Mutating a nanobody against a Sphingobium DUF3240 protein

The starting design is a 116-residue nanobody (VHH) that sits against a mostly helical surface of a DUF3240 domain-containing protein from Sphingobium, using framework residues as well as all three CDR loops. Every structure and outcome here comes from computation, and none from measurement.

Target sequence: MSRLVLTIFCAASDGQTIAAALRDALDAPVHLRREDVLGRDFGDAGTGERVAGTLLRMAVEVEIMARQVAEAVETARRARRRLPFRWRTVAMLDGGRVE

Starting nanobody: QVQLVESGGGLVRTGGSLRLSCAASGSSLSNQNIKWYRQAPGLQREWIATIRYKGENYYASSVEGRFTGSRENEETVYLYLNNLEPEDTAVYYCEVYDKSTGAYYWGQGTQVTVSS

Backbone model:
């Protein structure tokens, strides 16, 4: 069974809350990356973002098993307040931790 | 090692109800999220519920409103299955992640069969 990388792309203001919820639900480390996004995404841009044309977003990333995808997405859905997010999974071919 | 035993399955008619139990030995469930999955023949395991040790329980959309989880004590969790439909026919498993070993543990499952 292959592992997946789940990435959630959310408003920067939701990133920490979603990450904490995923860590707690999945008992796994969660990686956060801040991103500037060019172009339109969602109808949720703030005034400063609309003026600048660049959206502030957070990528929230965790390794999961395929059986955990539905729970992880539901966890993120419940952890966010009102702002939407995108998500995707990517299959891992190989990976590990070097001690 | 955590050992889990699911029980409470059986044959029931459409619209009926069952109470499933997940009982642990060798460890306490008091600080553990308990996750319920089900697997029908020929299908992949489907997540259906998470009974959280802290906060509200989560449910898959296919069962929300019909299934309810609760904790009985430090060793036992229940899943109440109401308004059962033939599509709910499956083997039901509980799962726990043991933080001390870094591993997931499953029981043997309990069969639920819903007849027309």
């Amino acid at each position: 069974m292959s592992r997946l990388v789940l990435t959630i792309f959310c408003a920067a203001s939701d990133g920490q809350t979603i990450a904490a919820a995923l860590r707690d639900a999945l008992d796994a480390p969660v990686h956060l990356r801040r991103e500037d996004v060019l172009g339109r995404d969602f109808g949720d841009a703030g005034t400063g973002e609309r003026v600048a044309g660049t959206l502030l977003r957070m990528a929230v990333e965790v390794e999961i098993m395929a059986r955990q995808v539905a729970e992880a997405v539901e966890t993120a859905r419940r952890a966010r307040r009102r702002l939407p997010f995108r998500w995707r999974t990517v299959a891992m071919l190989d990976g590990g931790r070097v001690e | 090692q955590v050992q889990l035993v699911e029980s409470g399955g059986g044959l029931v008619r459409t619209g009926g109800s069952l109470r499933l139990s997940c009982a642990a030995s060798g460890s306490s469930l008091s600080n553990q999220n308990i996750k319920w999955y089900r697997q029908a023949p020929g299908l992949q395991r489907e997540w259906i519920a998470t009974i959280r040790y802290k906060g509200e329980n989560y449910y898959a959309s296919s069962v929300e409103g019909r299934f309810t989880g609760s904790r009985e004590n430090e060793e036992t969790v229940y899943l109440y299955l109401n308004n059962l439909e033939p599509e709910d026919t499956a083997v039901y498993y509980c799962e726990v992640y043991d933080k001390s070993t870094g591993a997931y543990y499953w029981g043997q499952g309990t069969q639920v069969t819903v007849s027309s």

Numbering runs sequentially along each chain, without an antibody numbering scheme. Target residues are always marked as such, and all others belong to the nanobody.

In CDR1, N33 and K35 hydrogen-bond to the backbone of target D24 and A25, respectively, and K35 forms a salt bridge with target E71. In CDR2, T50 hydrogen-bonds to that glutamate, while Y58 rests against target T75 and R78. In CDR3, E95 pairs with target R67, Y97 and K99 lie against target D27, and Y104 hydrogen-bonds to target Q68. From the framework, Y37 and W106 press on target R67, W47 covers target A70, E71 and E74, and E64 pairs with target R78.

Each trial mutates the parent, meaning the best design so far, and is compared with it.

Trial 1. What does E56I+Y58I+Y97F do to the starting design? Prediction: the variant outperforms it in silico and becomes the parent. The contacts change little. In CDR2, I56 grazes target R78 as the glutamate did, and I58 takes over the tyrosine's place against target T75 and R78. In CDR3, F97 still lies against target D27. All three side chains become less polar, which may make them easier to bury, but no single mutation can be credited.

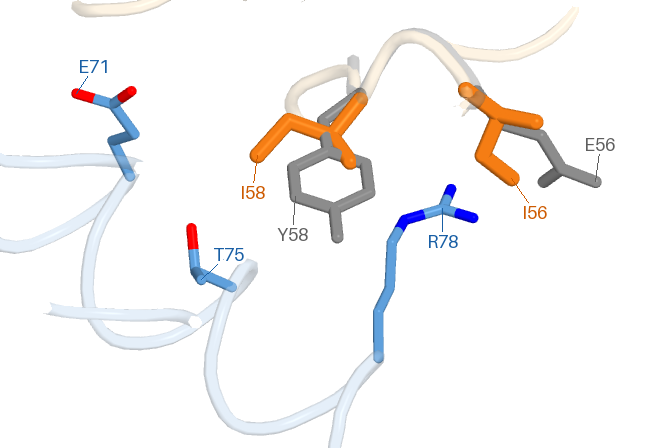
Y58I and E56I with target E71, T75 and R78, showing old side chains in gray, new ones in orange and target residues in blue. Throughout, dashed lines are the polar contacts of just the one model drawn; the text follows the consensus of the predictions, so the two can differ.

Trial 2. How does T50K+E95D+F97Y fare? Prediction: it underperforms in silico by a wide margin, and the parent stays. No reliable binding pose emerges, so only the old contacts can guide us. Lysine could complement target E71 in charge, but it is much longer than the threonine that bonded there. Aspartate at 95 has less reach toward target R67, and F97Y restores the starting residue beside target D27.

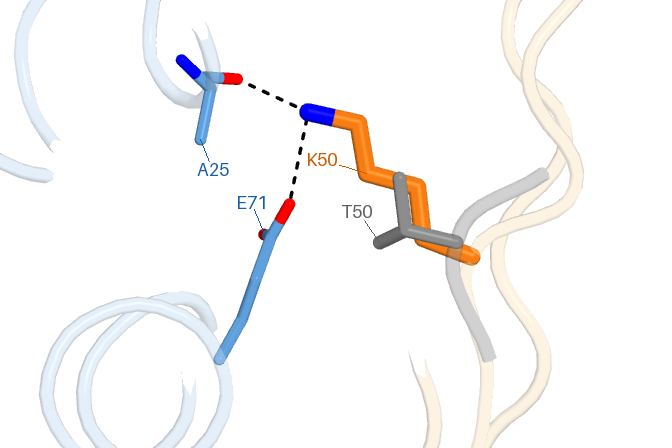
T50K with target A25 and E71.

Trial 3. What follows from Y59F in CDR2? Prediction: it roughly matches the parent in silico and is not kept. Either ring only brushes target E74, so the tyrosine hydroxyl seems to contribute little. Elsewhere, Y104 gains contact with target M65, without a clear benefit.

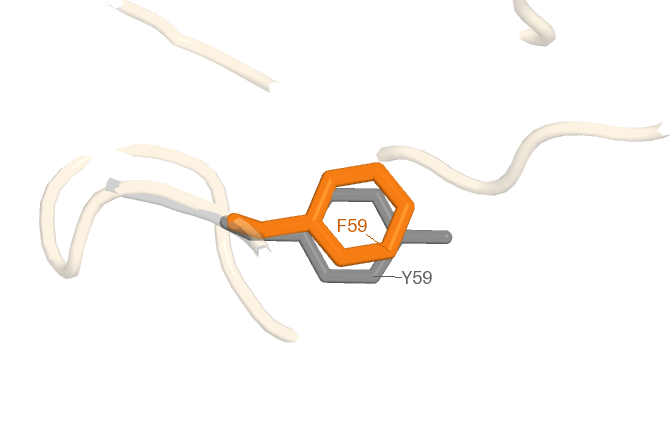
Y59F, with no target residue close enough to be drawn.

Trial 4. Where does Y59L+F97I+Y104R lead? Prediction: the variant heavily underperforms in silico and is set aside. It cannot be placed on the target with confidence. Three aromatic rings go at once: Y59 near target E74, F97 against target D27, and Y104, which bonded to target Q68. Arginine at 104 might also be repelled by target R67, though these effects cannot be separated.

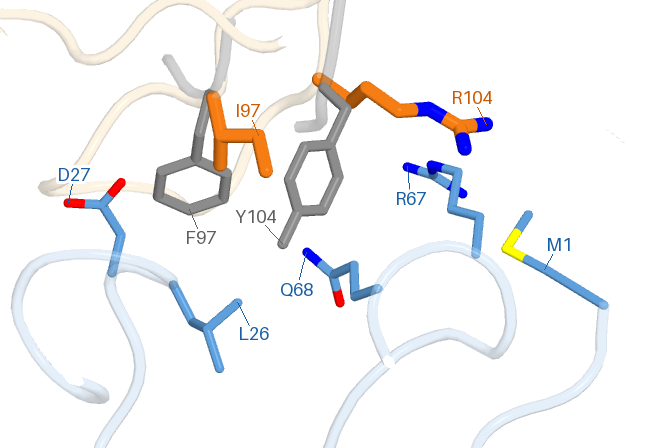
Y104R and F97I laid onto the parent's pose, with target M1, L26, D27, R67 and Q68.

Trial 5. What happens with E95Q in CDR3? Prediction: it underperforms in silico, leaving the parent in place. E95 formed a salt bridge with target R67, whereas Q95 makes no lasting contact with the target. Glutamine is nearly the same size as glutamate but neutral, so the negative charge is probably what this position supplies.

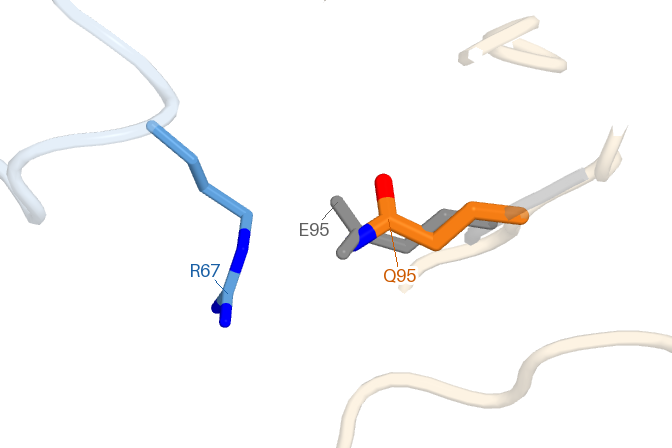
E95Q with target R67.

Trial 6. And F97L, in the same loop? Prediction: it runs about level with the parent in silico and is not adopted. The ring lay against target D27, while leucine only skims target L26 and D27. Meanwhile, N33 gains hydrogen bonds to target D27 and the backbone of target A25. These may offset the looser packing, and an aromatic ring at 97 appears not to be essential.

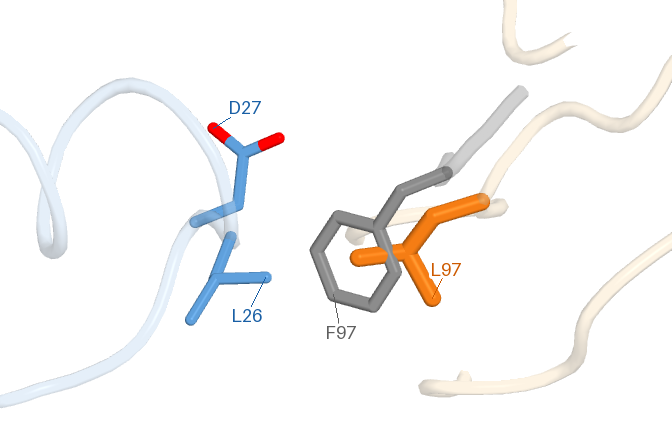
F97L with target L26 and D27.

Trial 7. How does N33H+F97K+Y104E compare? Prediction: this combination underperforms in silico and is dropped. H33 keeps the hydrogen bond to the backbone of target D24 and adds packing against target D24 and A25. K97 only grazes target L26 and D27, where the ring sat more closely. E104 gives up the bond to target Q68 for a salt bridge with target R67, and E95 loses its own bridge to that arginine. The two glutamates may be competing for one partner.

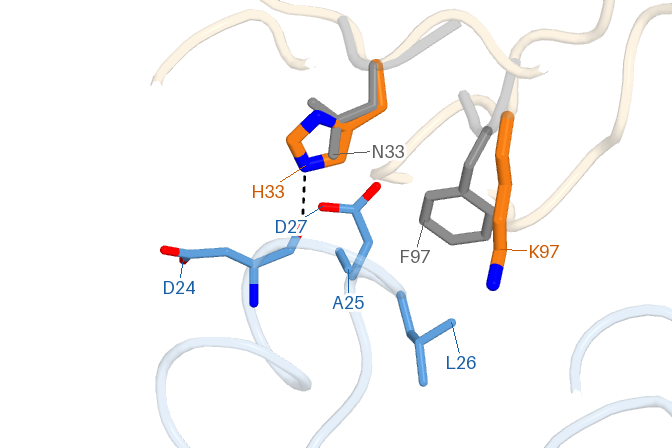
N33H and F97K with target D24, A25, L26 and D27.

Trial 8. What comes of Q32Y+I34V+D98V? Prediction: performance in silico is essentially unchanged, and the parent remains. Positions 32 and 34 in CDR1 and 98 in CDR3 make no persistent target contact before or after mutation. A residue can evidently sit in a binding loop, beside one that touches the target, and still have little influence.

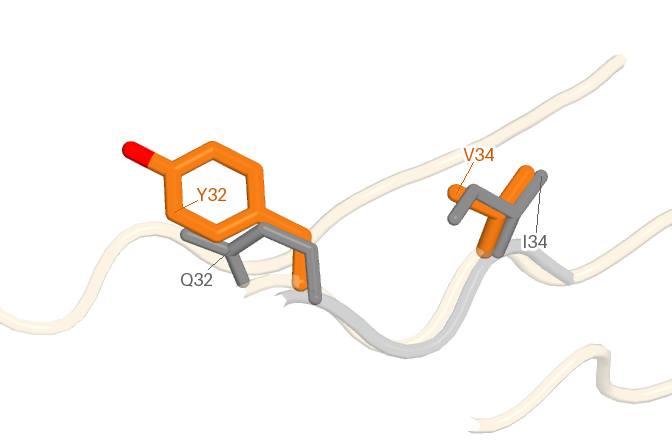
Q32Y and I34V, with no target residue near enough to be shown.

Trial 9. What is the effect of Y59N? Prediction: it about ties with the parent in silico and is not carried forward. Tyrosine brushed target E74, and asparagine brushes target E74 and R78. E64 also ceases to sit close to the like-charged target E74, with no evident gain. Together with Y59F, this suggests that position 59 is a tolerant edge of the interface.

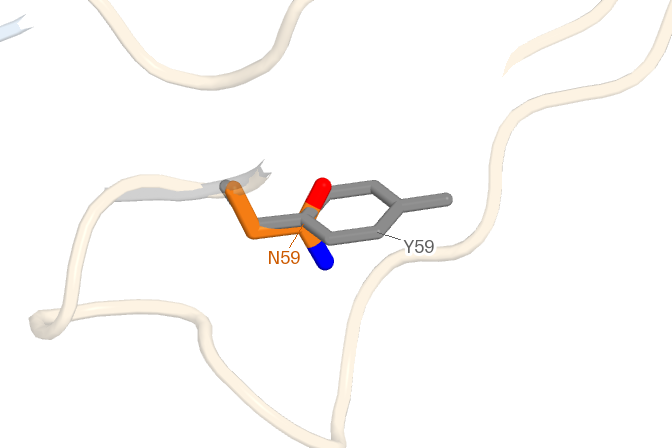
Y59N, with no target residue within drawing range.

Trial 10. What about T50Y+E95G+Y104E? Prediction: it underperforms severely in silico, so the parent is retained. The modelled complex has no dependable arrangement. The mutations replace the residues that bonded to target E71, R67 and Q68, respectively. Glycine removes the charge that seemed useful in trial 5, and a bulky tyrosine at 50 may crowd the interface, but their shares of the loss are unknown.

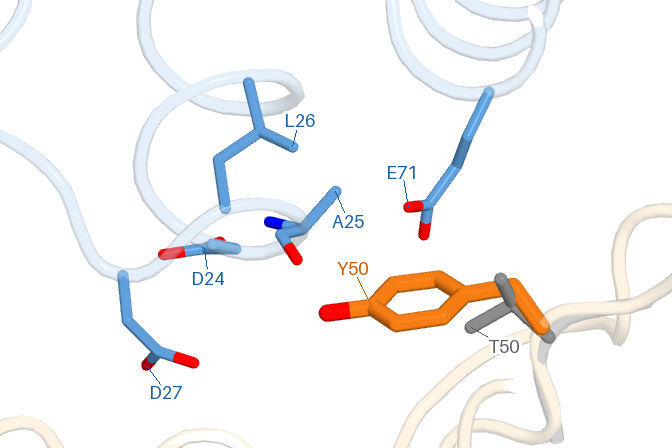
T50Y laid onto the parent's pose, with target D24, A25, L26, D27 and E71.

Trial 11. How does the design respond to N33V+I58S+K99N? Prediction: it underperforms the parent by a long way in silico and is discarded. Its position on the target is uncertain. Valine lacks the amide with which N33 bonded to the backbone of target D24. Serine offers less surface than I58 did to target T75 and R78. Asparagine cannot reproduce the salt bridge that K99 makes with target D27 in the parent. Any of these could contribute.

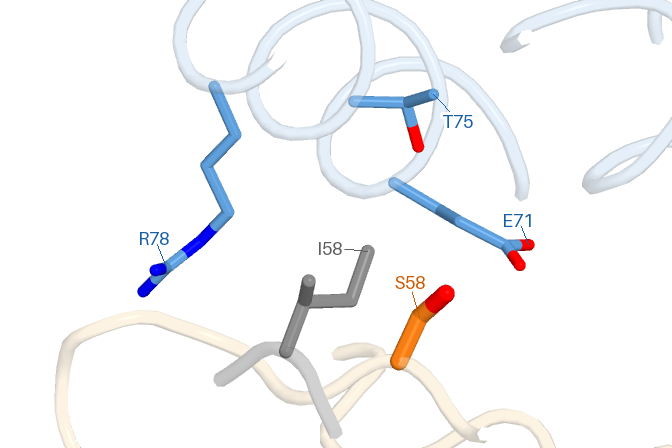
I58S with target E71, T75 and R78.

Trial 12. What does T50R+Y59E+K99N bring? Prediction: it greatly underperforms in silico and is not kept. No trustworthy pose is found. Arginine replaces the threonine bonded to target E71, glutamate puts a negative charge near target E74, and the charge facing target D27 is removed. Every large residue tried at 50 has accompanied a large loss, hinting at limited room, although other mutations were always present.

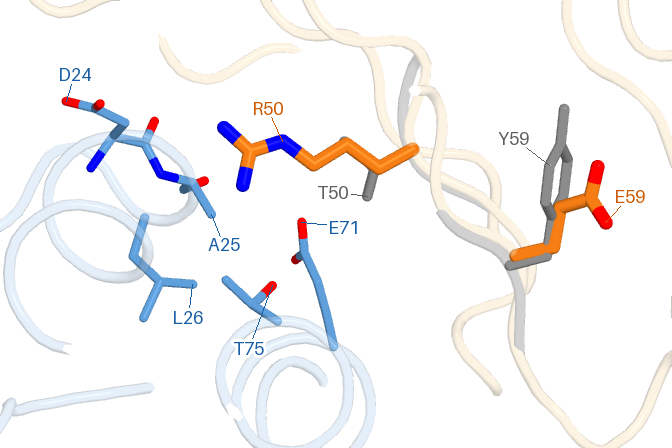
T50R and Y59E laid onto the parent's pose, with target D24, A25, L26, E71 and T75.

Trial 13. What does I58A do on its own? Prediction: the mutant underperforms in silico, and I58 stays. Isoleucine rested against target T75 and R78, whereas alanine has no stable contact with the target. Threonine's methyl group and arginine's hydrocarbon stem offer nonpolar surface, and position 58 probably needs enough bulk to reach it.

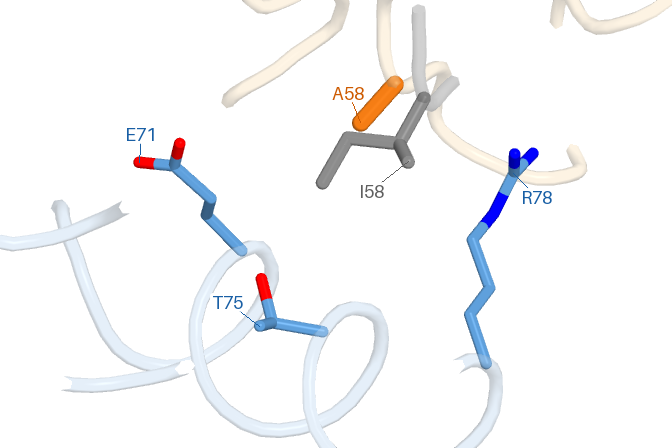
I58A with target E71, T75 and R78.

Trial 14. How does R52L in CDR2 turn out? Prediction: it outperforms the parent in silico and takes its place. The arginine had no consistent partner on the target. Leucine settles against target A25, and I58 gains contact with target E74. The likely advantage is that a medium-sized nonpolar side chain fits alanine's methyl group better than a long, charged one does.

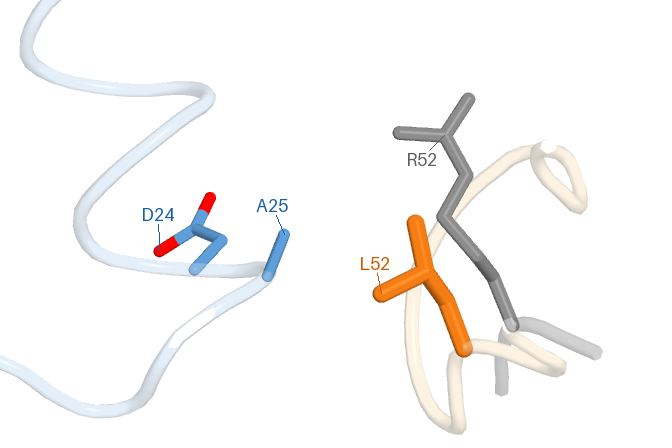
R52L with target D24 and A25.

Trial 15. What results from K35R+L52I+Y59F? Prediction: the variant underperforms markedly in silico, and the parent stands. The contacts do not explain this. R35 keeps the lysine's interactions with target E71 and the backbone of target A25, I52 still lies against target A25, and F59 still brushes target E74. Y59F was neutral on an earlier parent, so suspicion falls on the altered shape at 35, 52 or both.

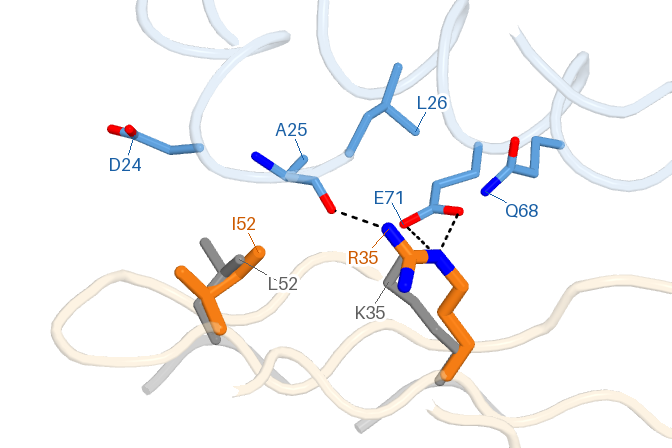
K35R and L52I with target D24, A25, L26, Q68 and E71.

Trial 16. Where does N31P+Y53R+N57P leave the design? Prediction: it outperforms in silico, and all three mutations pass to the new parent. In CDR2, Y53 had no regular target contact, but R53 hydrogen-bonds to the backbone of target D24 and forms a salt bridge with target D27. P57 only grazes target R78, losing the backbone hydrogen bond of N57, and I58 loses contact with target T75. Position 31 in CDR1 stays off the target. The arginine is a plausible source of the gain, but the prolines may also help by stiffening their loops.

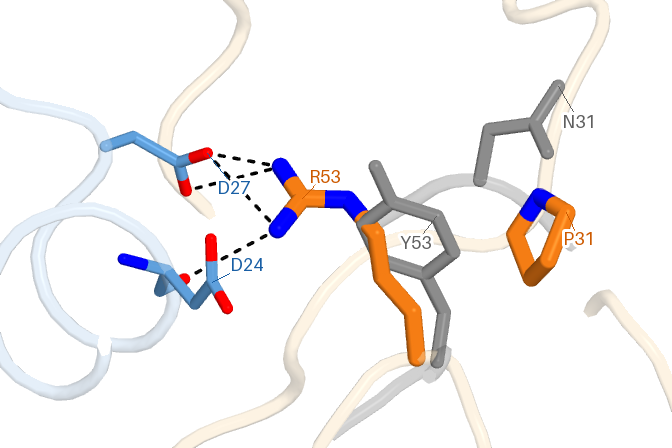
Y53R and N31P with target D24 and D27.

Trial 17. What happens with L52Y? Prediction: it underperforms sharply in silico, and leucine is retained. Tyrosine still lies against target A25, but other contacts shift. N33 loses its hydrogen bond to target D27 and Y104 leaves target M65, while I58 regains target T75. The larger ring may nudge the whole nanobody out of its fit, which suggests that size matters at 52 as well as nonpolar surface.

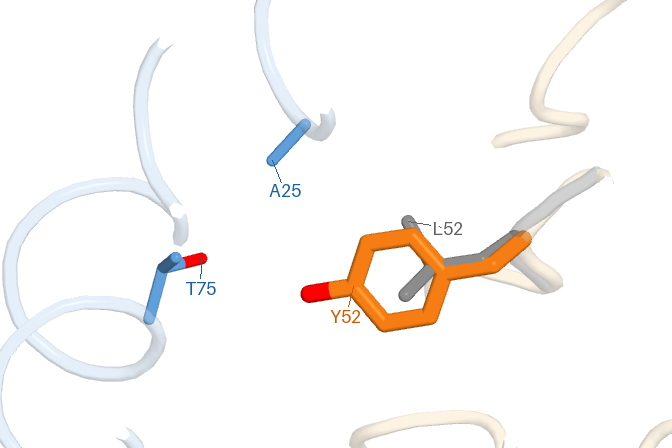
L52Y with target A25 and T75.

Trial 18. How does K35I+F97T+Y104V perform? Prediction: it substantially underperforms in silico and is not adopted. I35 only skims target E71, without the lysine's salt bridge or its bond to the backbone of target A25. T97 leaves target D27 and grazes target R67. V104 lies against that arginine, giving up target M65 and Q68. N33 also loses its bond to target D27, and R53 its bond to the backbone of target D24. This broad loss of polar contacts probably explains the result.

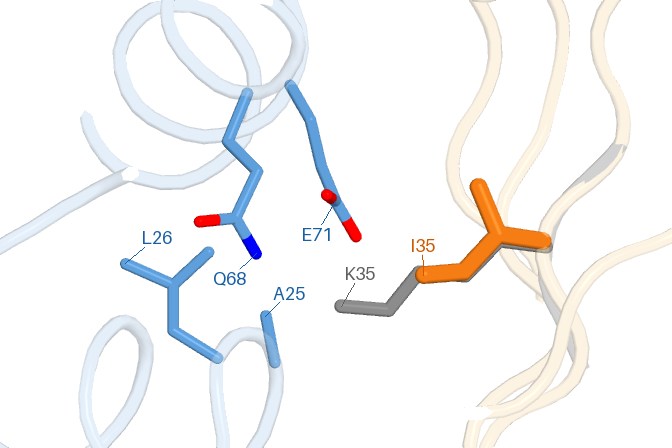
K35I with target A25, L26, Q68 and E71.

Trial 19. What does P57D+F97M+Y104E yield? Prediction: it underperforms in silico, so the parent is unchanged. D57 grazes target R78 as proline did, and M97 loses the ring's contact with target D27. E104 trades target M65 and Q68 for a salt bridge with target R67. Elsewhere, E64 pairs with target R77, I58 gains target T75 but loses target R78, and R53 loses its bond to the backbone of target D24. The new salt bridges apparently fail to make up for what is lost.

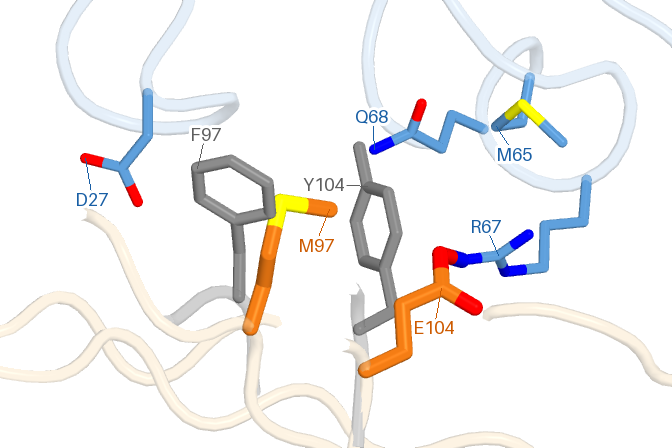
Y104E and F97M with target D27, M65, R67 and Q68.

The best design overall comes from trial 16 and carries N31P+R52L+Y53R+E56I+N57P+Y58I+Y97F. It far outperforms the starting design in silico, and its interface is predicted with confidence.

Final nanobody: QVQLVESGGGLVRTGGSLRLSCAASGSSLSPQNIKWYRQAPGLQREWIATILRKGIPIYASSVEGRFTGSRENEETVYLYLNNLEPEDTAVYYCEVFDKSTGAYYWGQGTQVTVSS

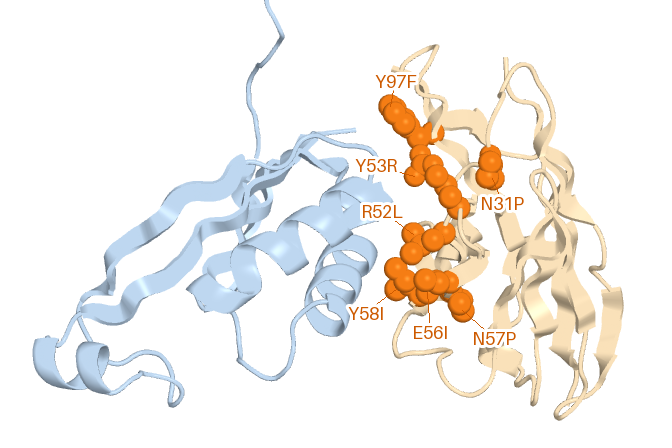
The whole final complex, with the target in pale blue, the nanobody in pale orange and the side chains that differ from the start as orange spheres.

What does this target want from a binder? The predictions favor charges matched to specific partners. The clearest case is glutamate at 95 facing target R67. The best design also sets K35 against target E71, R53 and K99 against target D27, and E64 against target R78, though none of these was tested alone. The small polar N33 and T50 supply hydrogen bonds around target D24 to D27 and at target E71.

For packing, the predictions favor leucine at 52 against target A25, a side chain with the reach of isoleucine at 58 against target E74 and R78, and phenylalanine or leucine at 97. Y104 serves target M65 and Q68, and every variant that replaced it did worse, always alongside other mutations. The framework aromatics Y37, W47 and W106 stay in the interface but were never varied. Positions 32, 34, 59 and 98 appear more forgiving.

The predictions argue against neutralizing 95, shrinking 58 to alanine or enlarging 52 to tyrosine. More tentatively, they discourage large residues at 50, replacing K35, and adding a glutamate at 104 to share the arginine that E95 already engages.